Design review of a minibinder against an SMP domain-containing protein

The binder covers a mostly helical surface of the target, an SMP domain-containing protein, where small and nonpolar side chains lie among acidic residues and exposed loop backbone. The binder has 72 residues in three helices. All structures and binding effects described here are predicted by computation, and none has been measured.

Target sequence: MSGHGQLKKPTHHEPVKHVDHDAPMVATGYGSAAIDGDPITIGEALEAVITSVGDKPVNQSDAAAISAAEIRATGEKNIRPGGVGAAAQSAATQNSHVTRREEMTRLSDVLTDATGKLPMDKAVTKEDAEAVYDAEVQSPRLGDAAQLNSEPGGVAASMVTAANLNQQN

Starting binder, the initial working design: SMSVESKLVVVHELKTYIKANRKERKKAKKGSKIYKELTKAIRYYEQEKANVLSTMTGEEIIYVSRQIAKAQ

Here is the predicted structure of the unmutated complex.
Amino acid sequence: MSGHGQLKKPTHHEPVKHVDHDAPMVATGYGSAAIDGDPITIGEALEAVITSVGDKPVNQSDAAAISAAEIRATGEKNIRPGGVGAAAQSAATQNSHVTRREEMTRLSDVLTDATGKLPMDKAVTKEDAEAVYDAEVQSPRLGDAAQLNSEPGGVAASMVTAANLNQQN
Amino acid sequence: SMSVESKLVVVHELKTYIKANRKERKKAKKGSKIYKELTKAIRYYEQEKANVLSTMTGEEIIYVSRQIAKAQ
Repeated sequence: MSGHGQLKKPTHHEPVKHVDHDAPMVATGYGSAAIDGDPITIGEALEAVITSVGDKPVNQSDAAAISAAEIRATGEKNIRPGGVGAAAQSAATQNSHVTRREEMTRLSDVLTDATGKLPMDKAVTKEDAEAVYDAEVQSPRLGDAAQLNSEPGGVAASMVTAANLNQQN
Repeated sequence: SMSVESKLVVVHELKTYIKANRKERKKAKKGSKIYKELTKAIRYYEQEKANVLSTMTGEEIIYVSRQIAKAQ
């Protein structure tokens, strides 16, 4: 059975739904459509992470990247209590004490409504993306080179993409 | 391959199934047969969603994210 086998809900309540999709064309040229009318903001770049890797549990590198993004958006020295950065840091700490992946707090849990959670927002610049990238890849507190590259589809990747799209304005 | 719009529909449907199964799992006792079965279903849907998303470029992901935000 290919990847479109029977999709089962093991609950007693809902009928099994099979997700079966024939493959039409791959879309191209979405760069212009993504920025049509308005530059991409830091909040929007954070929310895009939900779409790509929202199901991934929050780790320390994510929290560092999200905190850096908040600081770039606000221009303040520190993240705000109760803000998106603080929520990410709390989630990363909580997840370090959880062994079962299904019980962990995920990026979607933290990043939902990031545009509304940021007290101030702005268009992503290359400098913003660089600051976030540096935070993501150098976050290990142990000094290991455990994360030498950014997470594909993660916070830094979204910021870099947004910065590149905004440069083409 | 699927269009970006079709990928959006599939991703939305999978998110709905995941949400419904997580809600039901919260009612089940941790470690029970029902809890384990719901966890297995959630994992299956999460993998299918990741598979679809892995076919998308960063630009497509930002575009889709903006469309989802507009629909909310």

The first candidate puts phenylalanine in place of Glu60, a predicted loss. On binder helix 3, the glutamate rests against target Tyr30. An aromatic ring might seem a natural partner for tyrosine, but the variant has no reliable pose to show what it does.

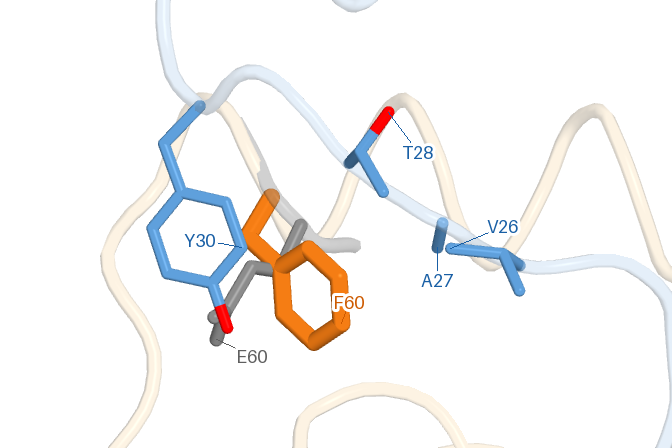
Phenylalanine in place of Glu60 near target Val26, Thr28 and Tyr30, with the old side chain gray, the new one orange and target residues blue. Dashes in these pictures mark polar contacts in a single prediction; the text follows the consensus of the predictions, so the two can differ.

Phenylalanine in place of Ser1, together with histidine in place of Arg66, is predicted to weaken binding greatly. Binder Ser1 has no lasting contact, whereas Arg66 hydrogen-bonds to the backbone of target Ala34, Asp38 and Pro39, lies against Ile40 and forms a salt bridge with Glu44. The shorter, mostly neutral histidine probably cannot maintain this network, though the pose is uncertain and neither change is isolated.

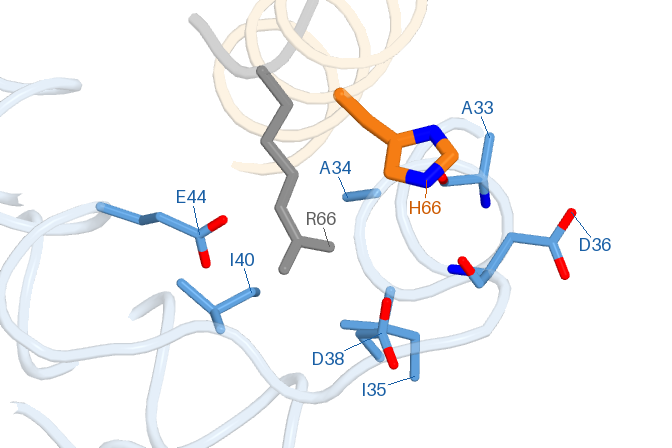
Histidine in place of Arg66, laid onto the earlier pose near target Ala34, Asp38, Ile40 and Glu44.

With tyrosine in place of Met2, predicted affinity decreases. The methionine sits in the binder's N-terminal loop without a consistent target partner, and the variant cannot be placed with confidence, so contacts leave the loss unexplained.

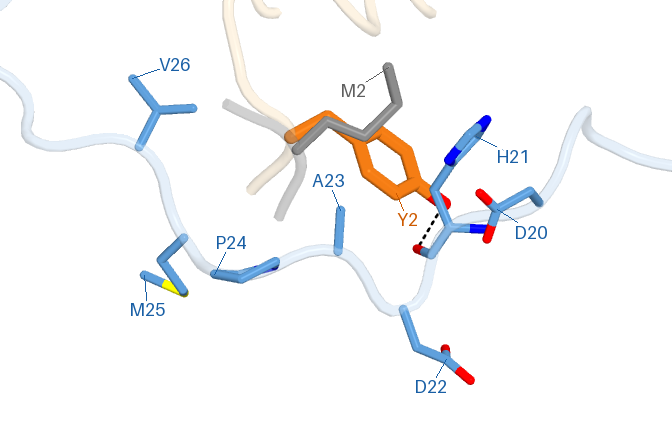
Tyrosine in place of Met2 beside the target stretch from Asp20 to Val26.

Leucine in place of Asn21 and isoleucine in place of Glu37 together give a large predicted loss. Asn21, on binder helix 1, only grazes target Lys9, and Glu37, on binder helix 2, has no regular target contact. Both changes replace polar side chains with nonpolar ones, and no dependable pose results.

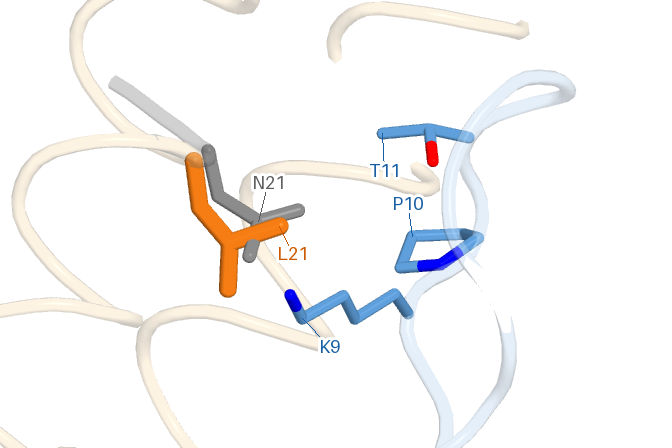
Leucine in place of Asn21, laid onto the earlier pose near target Lys9, Pro10 and Thr11.

Alone, leucine in place of Asn21 leaves predicted affinity about the same and is not kept. The leucine brushes target Leu7 in a shifted pose, and binder Ser65 loses its hydrogen bond to the backbone of target Ala48. The preceding loss therefore likely comes from the change at Glu37, by itself or in combination.

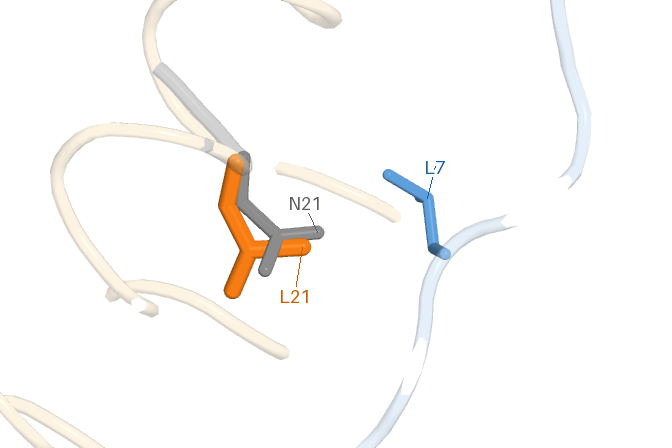
Leucine in place of Asn21 near target Leu7, with the old binder laid onto the new pose.

Lysine in place of Ala69 is predicted to strengthen binding, and this candidate becomes the working design. The helix 3 alanine hardly reaches target Glu47. Lysine lies along that residue, forms salt bridges with it and target Asp113, and hydrogen-bonds to Thr115. Its length and positive charge appear to suit this acidic patch, outweighing the packing lost between binder Arg25 and target Glu102 as the pose moves.

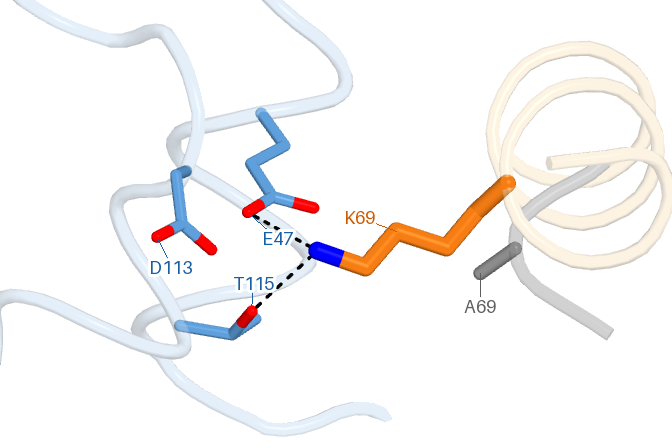
Lysine in place of Ala69 with target Glu47, Asp113 and Thr115.

A candidate with serine in place of Met2 and leucine in place of Ile61 is expected to be a weaker binder. Position 2 has no stable contact either way. On helix 3, Ile61 covers target Ala48, Thr51 and Ser52, but leucine gives up Ala48, and binder Glu59 comes away from target Thr161. Isoleucine's branching may fit this surface better, although the serine could also contribute.

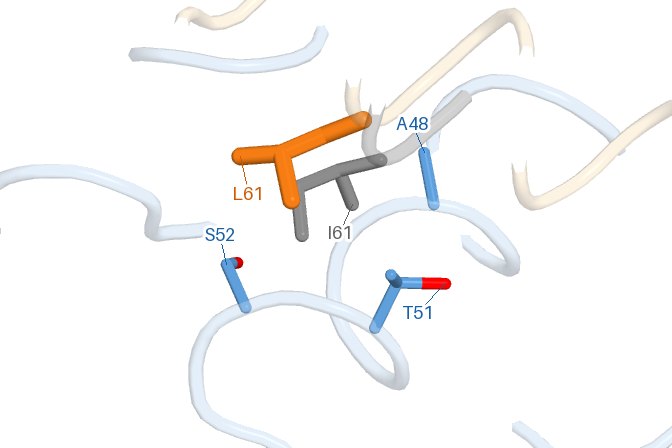
Leucine in place of Ile61 with target Ala48, Thr51 and Ser52.

Leucine in place of Val4 makes little difference to predicted binding and is set aside. This helix 1 position now only skims target Tyr30, which also loses its packing with binder Glu60. Meanwhile binder Leu14, Ala41 and Tyr44 meet target Val16, His13 and Pro15, respectively, so the shifted pose may simply trade contacts.

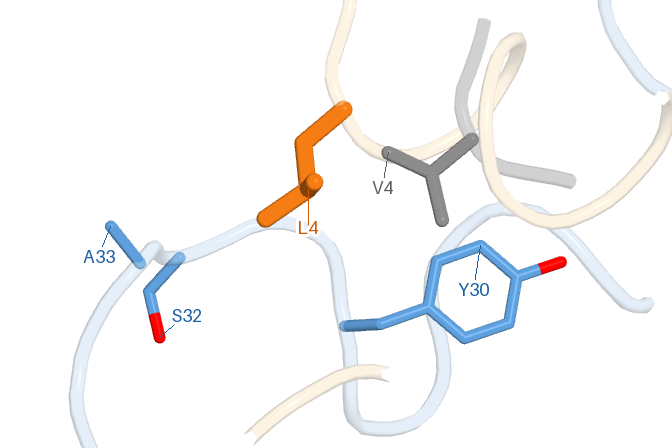
Leucine in place of Val4 near target Tyr30, Ser32 and Ala33.

Predicted affinity decreases with leucine in place of Glu5. The helix 1 glutamate hydrogen-bonds to target Tyr30, while leucine cannot make that bond and finds no steady partner. Losing this polar contact is a plausible cause.

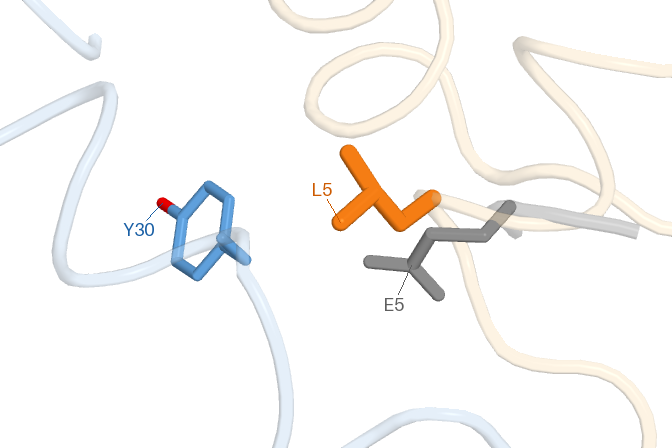
Leucine in place of Glu5 near target Tyr30.

Threonine in place of Leu14, with glutamine in place of Tyr17, brings a large predicted gain, and both helix 1 changes enter the working design. Tyr17 had rested on target Pro10 and His13, while Leu14 had no persistent contact, and neither replacement has one. In the new pose binder Tyr44 meets target Pro10, and binder Val64 leaves target Thr51. These contacts do not explain the gain. Polar side chains may suit this part of the helix better, but neither change can be credited separately.

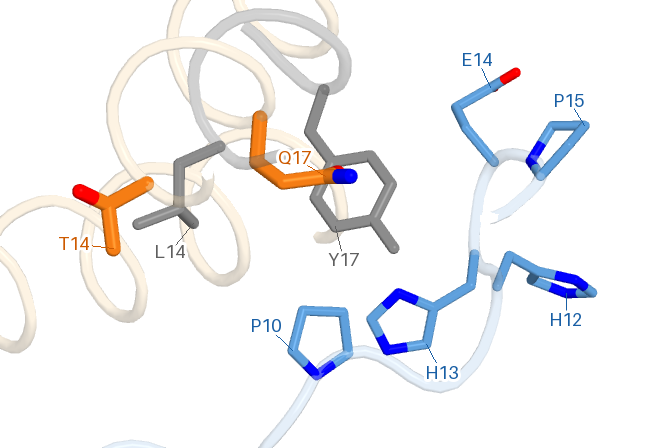
Glutamine in place of Tyr17 and threonine in place of Leu14 near target Pro10, His13 and Pro15.

Glutamine in place of Ser65 is predicted to be roughly neutral, so serine stays. The longer helix 3 side chain keeps target Ala48, reaches Glu47 and hydrogen-bonds to Thr51, and binder Ile62 also gains contact with target Ala48. The cost of ordering and desolvating a flexible amide may cancel these additions.

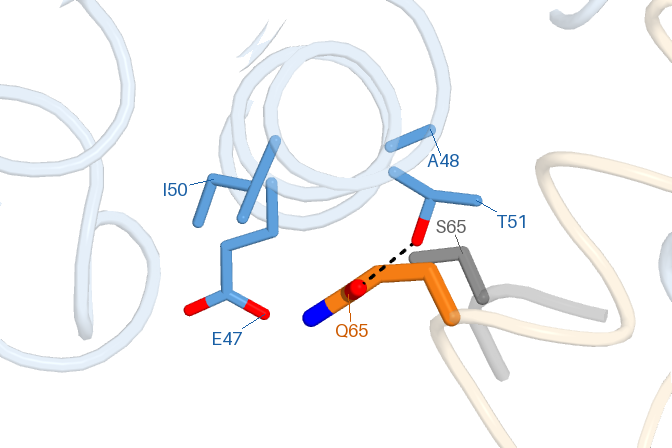
Glutamine in place of Ser65 with target Glu47, Ala48, Ile50 and Thr51.

Tryptophan in place of Arg66 is predicted to weaken binding sharply. In the working design, the arginine bonds to the backbone of target Asp38 and Pro39, lies on Ile40 and pairs with Glu44. The variant has no trustworthy pose. As with histidine, a ring seems a poor substitute for a flexible, charged side chain that donates several hydrogen bonds, and here the change is isolated.

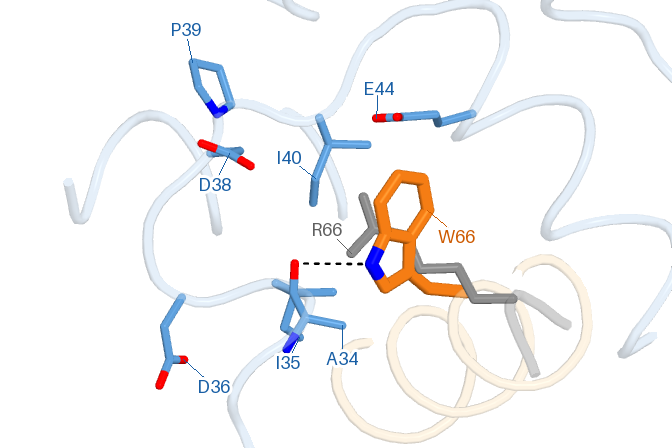
Tryptophan in place of Arg66 near target Asp38, Pro39, Ile40 and Glu44.

Aspartate in place of Glu13 gives a predicted loss. Neither side chain engages the target consistently from helix 1, and the altered pose brings binder Gln47 against target Leu7. The contacts offer no explanation, though aspartate's lower helix propensity might matter.

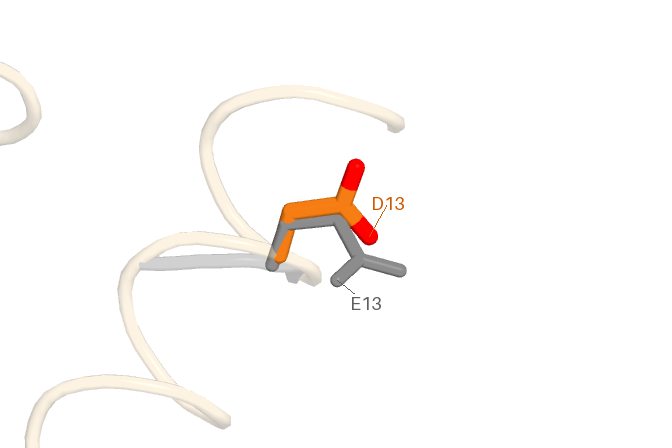
Aspartate in place of Glu13, with the old binder laid onto the new pose and no target residue near enough to draw.

With glutamine in place of Lys30 and asparagine in place of Glu60, the candidate is expected to be a much weaker binder. The loop change removes a positive charge near target Arg100, and binder Asn60 hydrogen-bonds to target Tyr30 where glutamate had packed. Both look harmless locally. The pose also brings binder Arg22 near the like-charged target Arg106, but the contacts do not clearly account for the loss or assign it to either change.

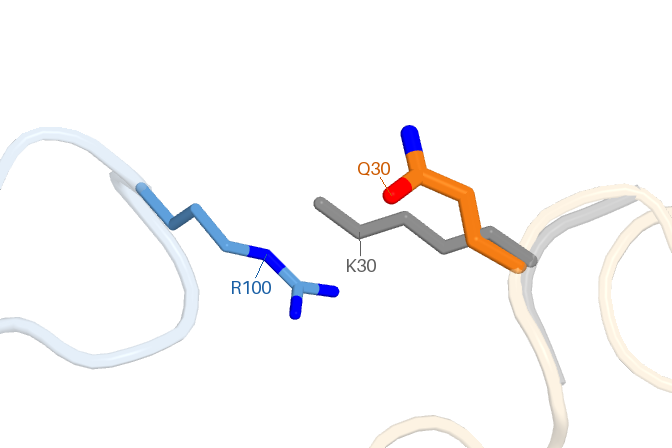
Glutamine in place of Lys30 near target Arg100, with the old binder laid onto the new pose.

With valine in place of Leu53, predicted affinity increases greatly, and the change is carried forward. This helix 2 position moves its contact from target Thr51 to Ser52. Binder Arg25 regains target Glu102, and binder Arg22 settles against target Arg106 despite their like charges. The smaller side chain may let the binder seat more favorably.

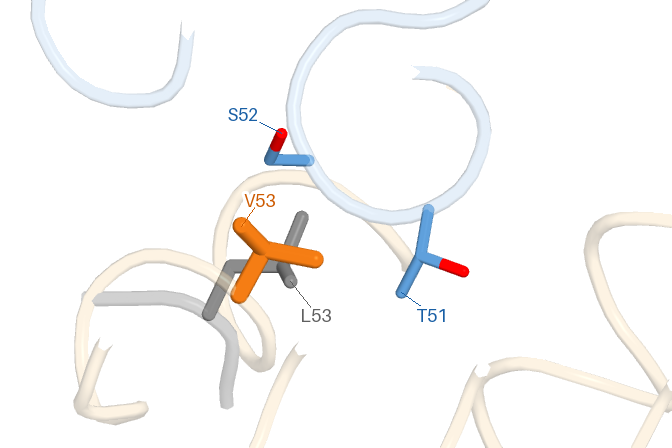
Valine in place of Leu53 with target Thr51 and Ser52.

This candidate is the best overall, carrying Thr14, Gln17, Val53 and Lys69. It shows a large predicted gain over the start, and its interface is modelled with confidence.

Final binder: SMSVESKLVVVHETKTQIKANRKERKKAKKGSKIYKELTKAIRYYEQEKANVVSTMTGEEIIYVSRQIKKAQ

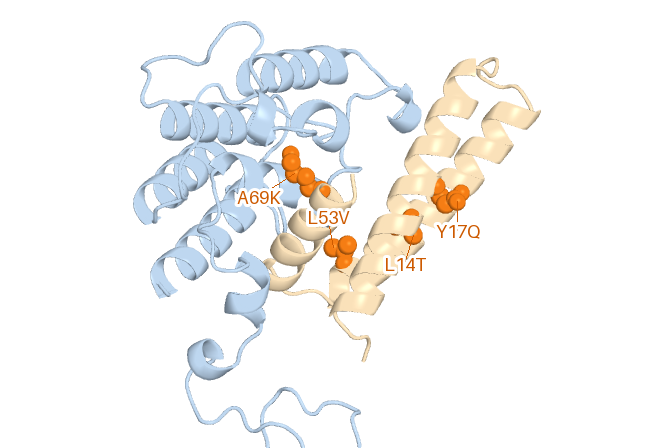
The whole final complex, with the target pale blue, the binder pale orange and side chains that differ from the start as orange spheres.

The predictions favor a binder whose helix 3 carries most of the interface, with long, positive side chains facing the acidic sites. Binder Arg66 serves target Glu44 and the nearby loop backbone, and binder Lys69 serves target Glu47, Asp113 and Thr115. Compact, branched nonpolar residues appear to suit the target surface around Ala48, Thr51 and Ser52, with firmer evidence for binder Val53 than for Ile61. Binder Ile62 and Tyr63 add packing, and binder Lys49 and Lys70 pair with target Asp55 and Asp36, though these positions are untested.

Elsewhere on the binder, the predictions favor the polar pair Thr14 and Gln17 and retaining Glu5, Glu13, Glu60 and probably Glu37. They argue against rings at position 66, aromatic replacements at positions 2 and 60, and the combination of Gln30 with Asn60. Extra contacts alone, as with Gln65, do not ensure higher predicted affinity.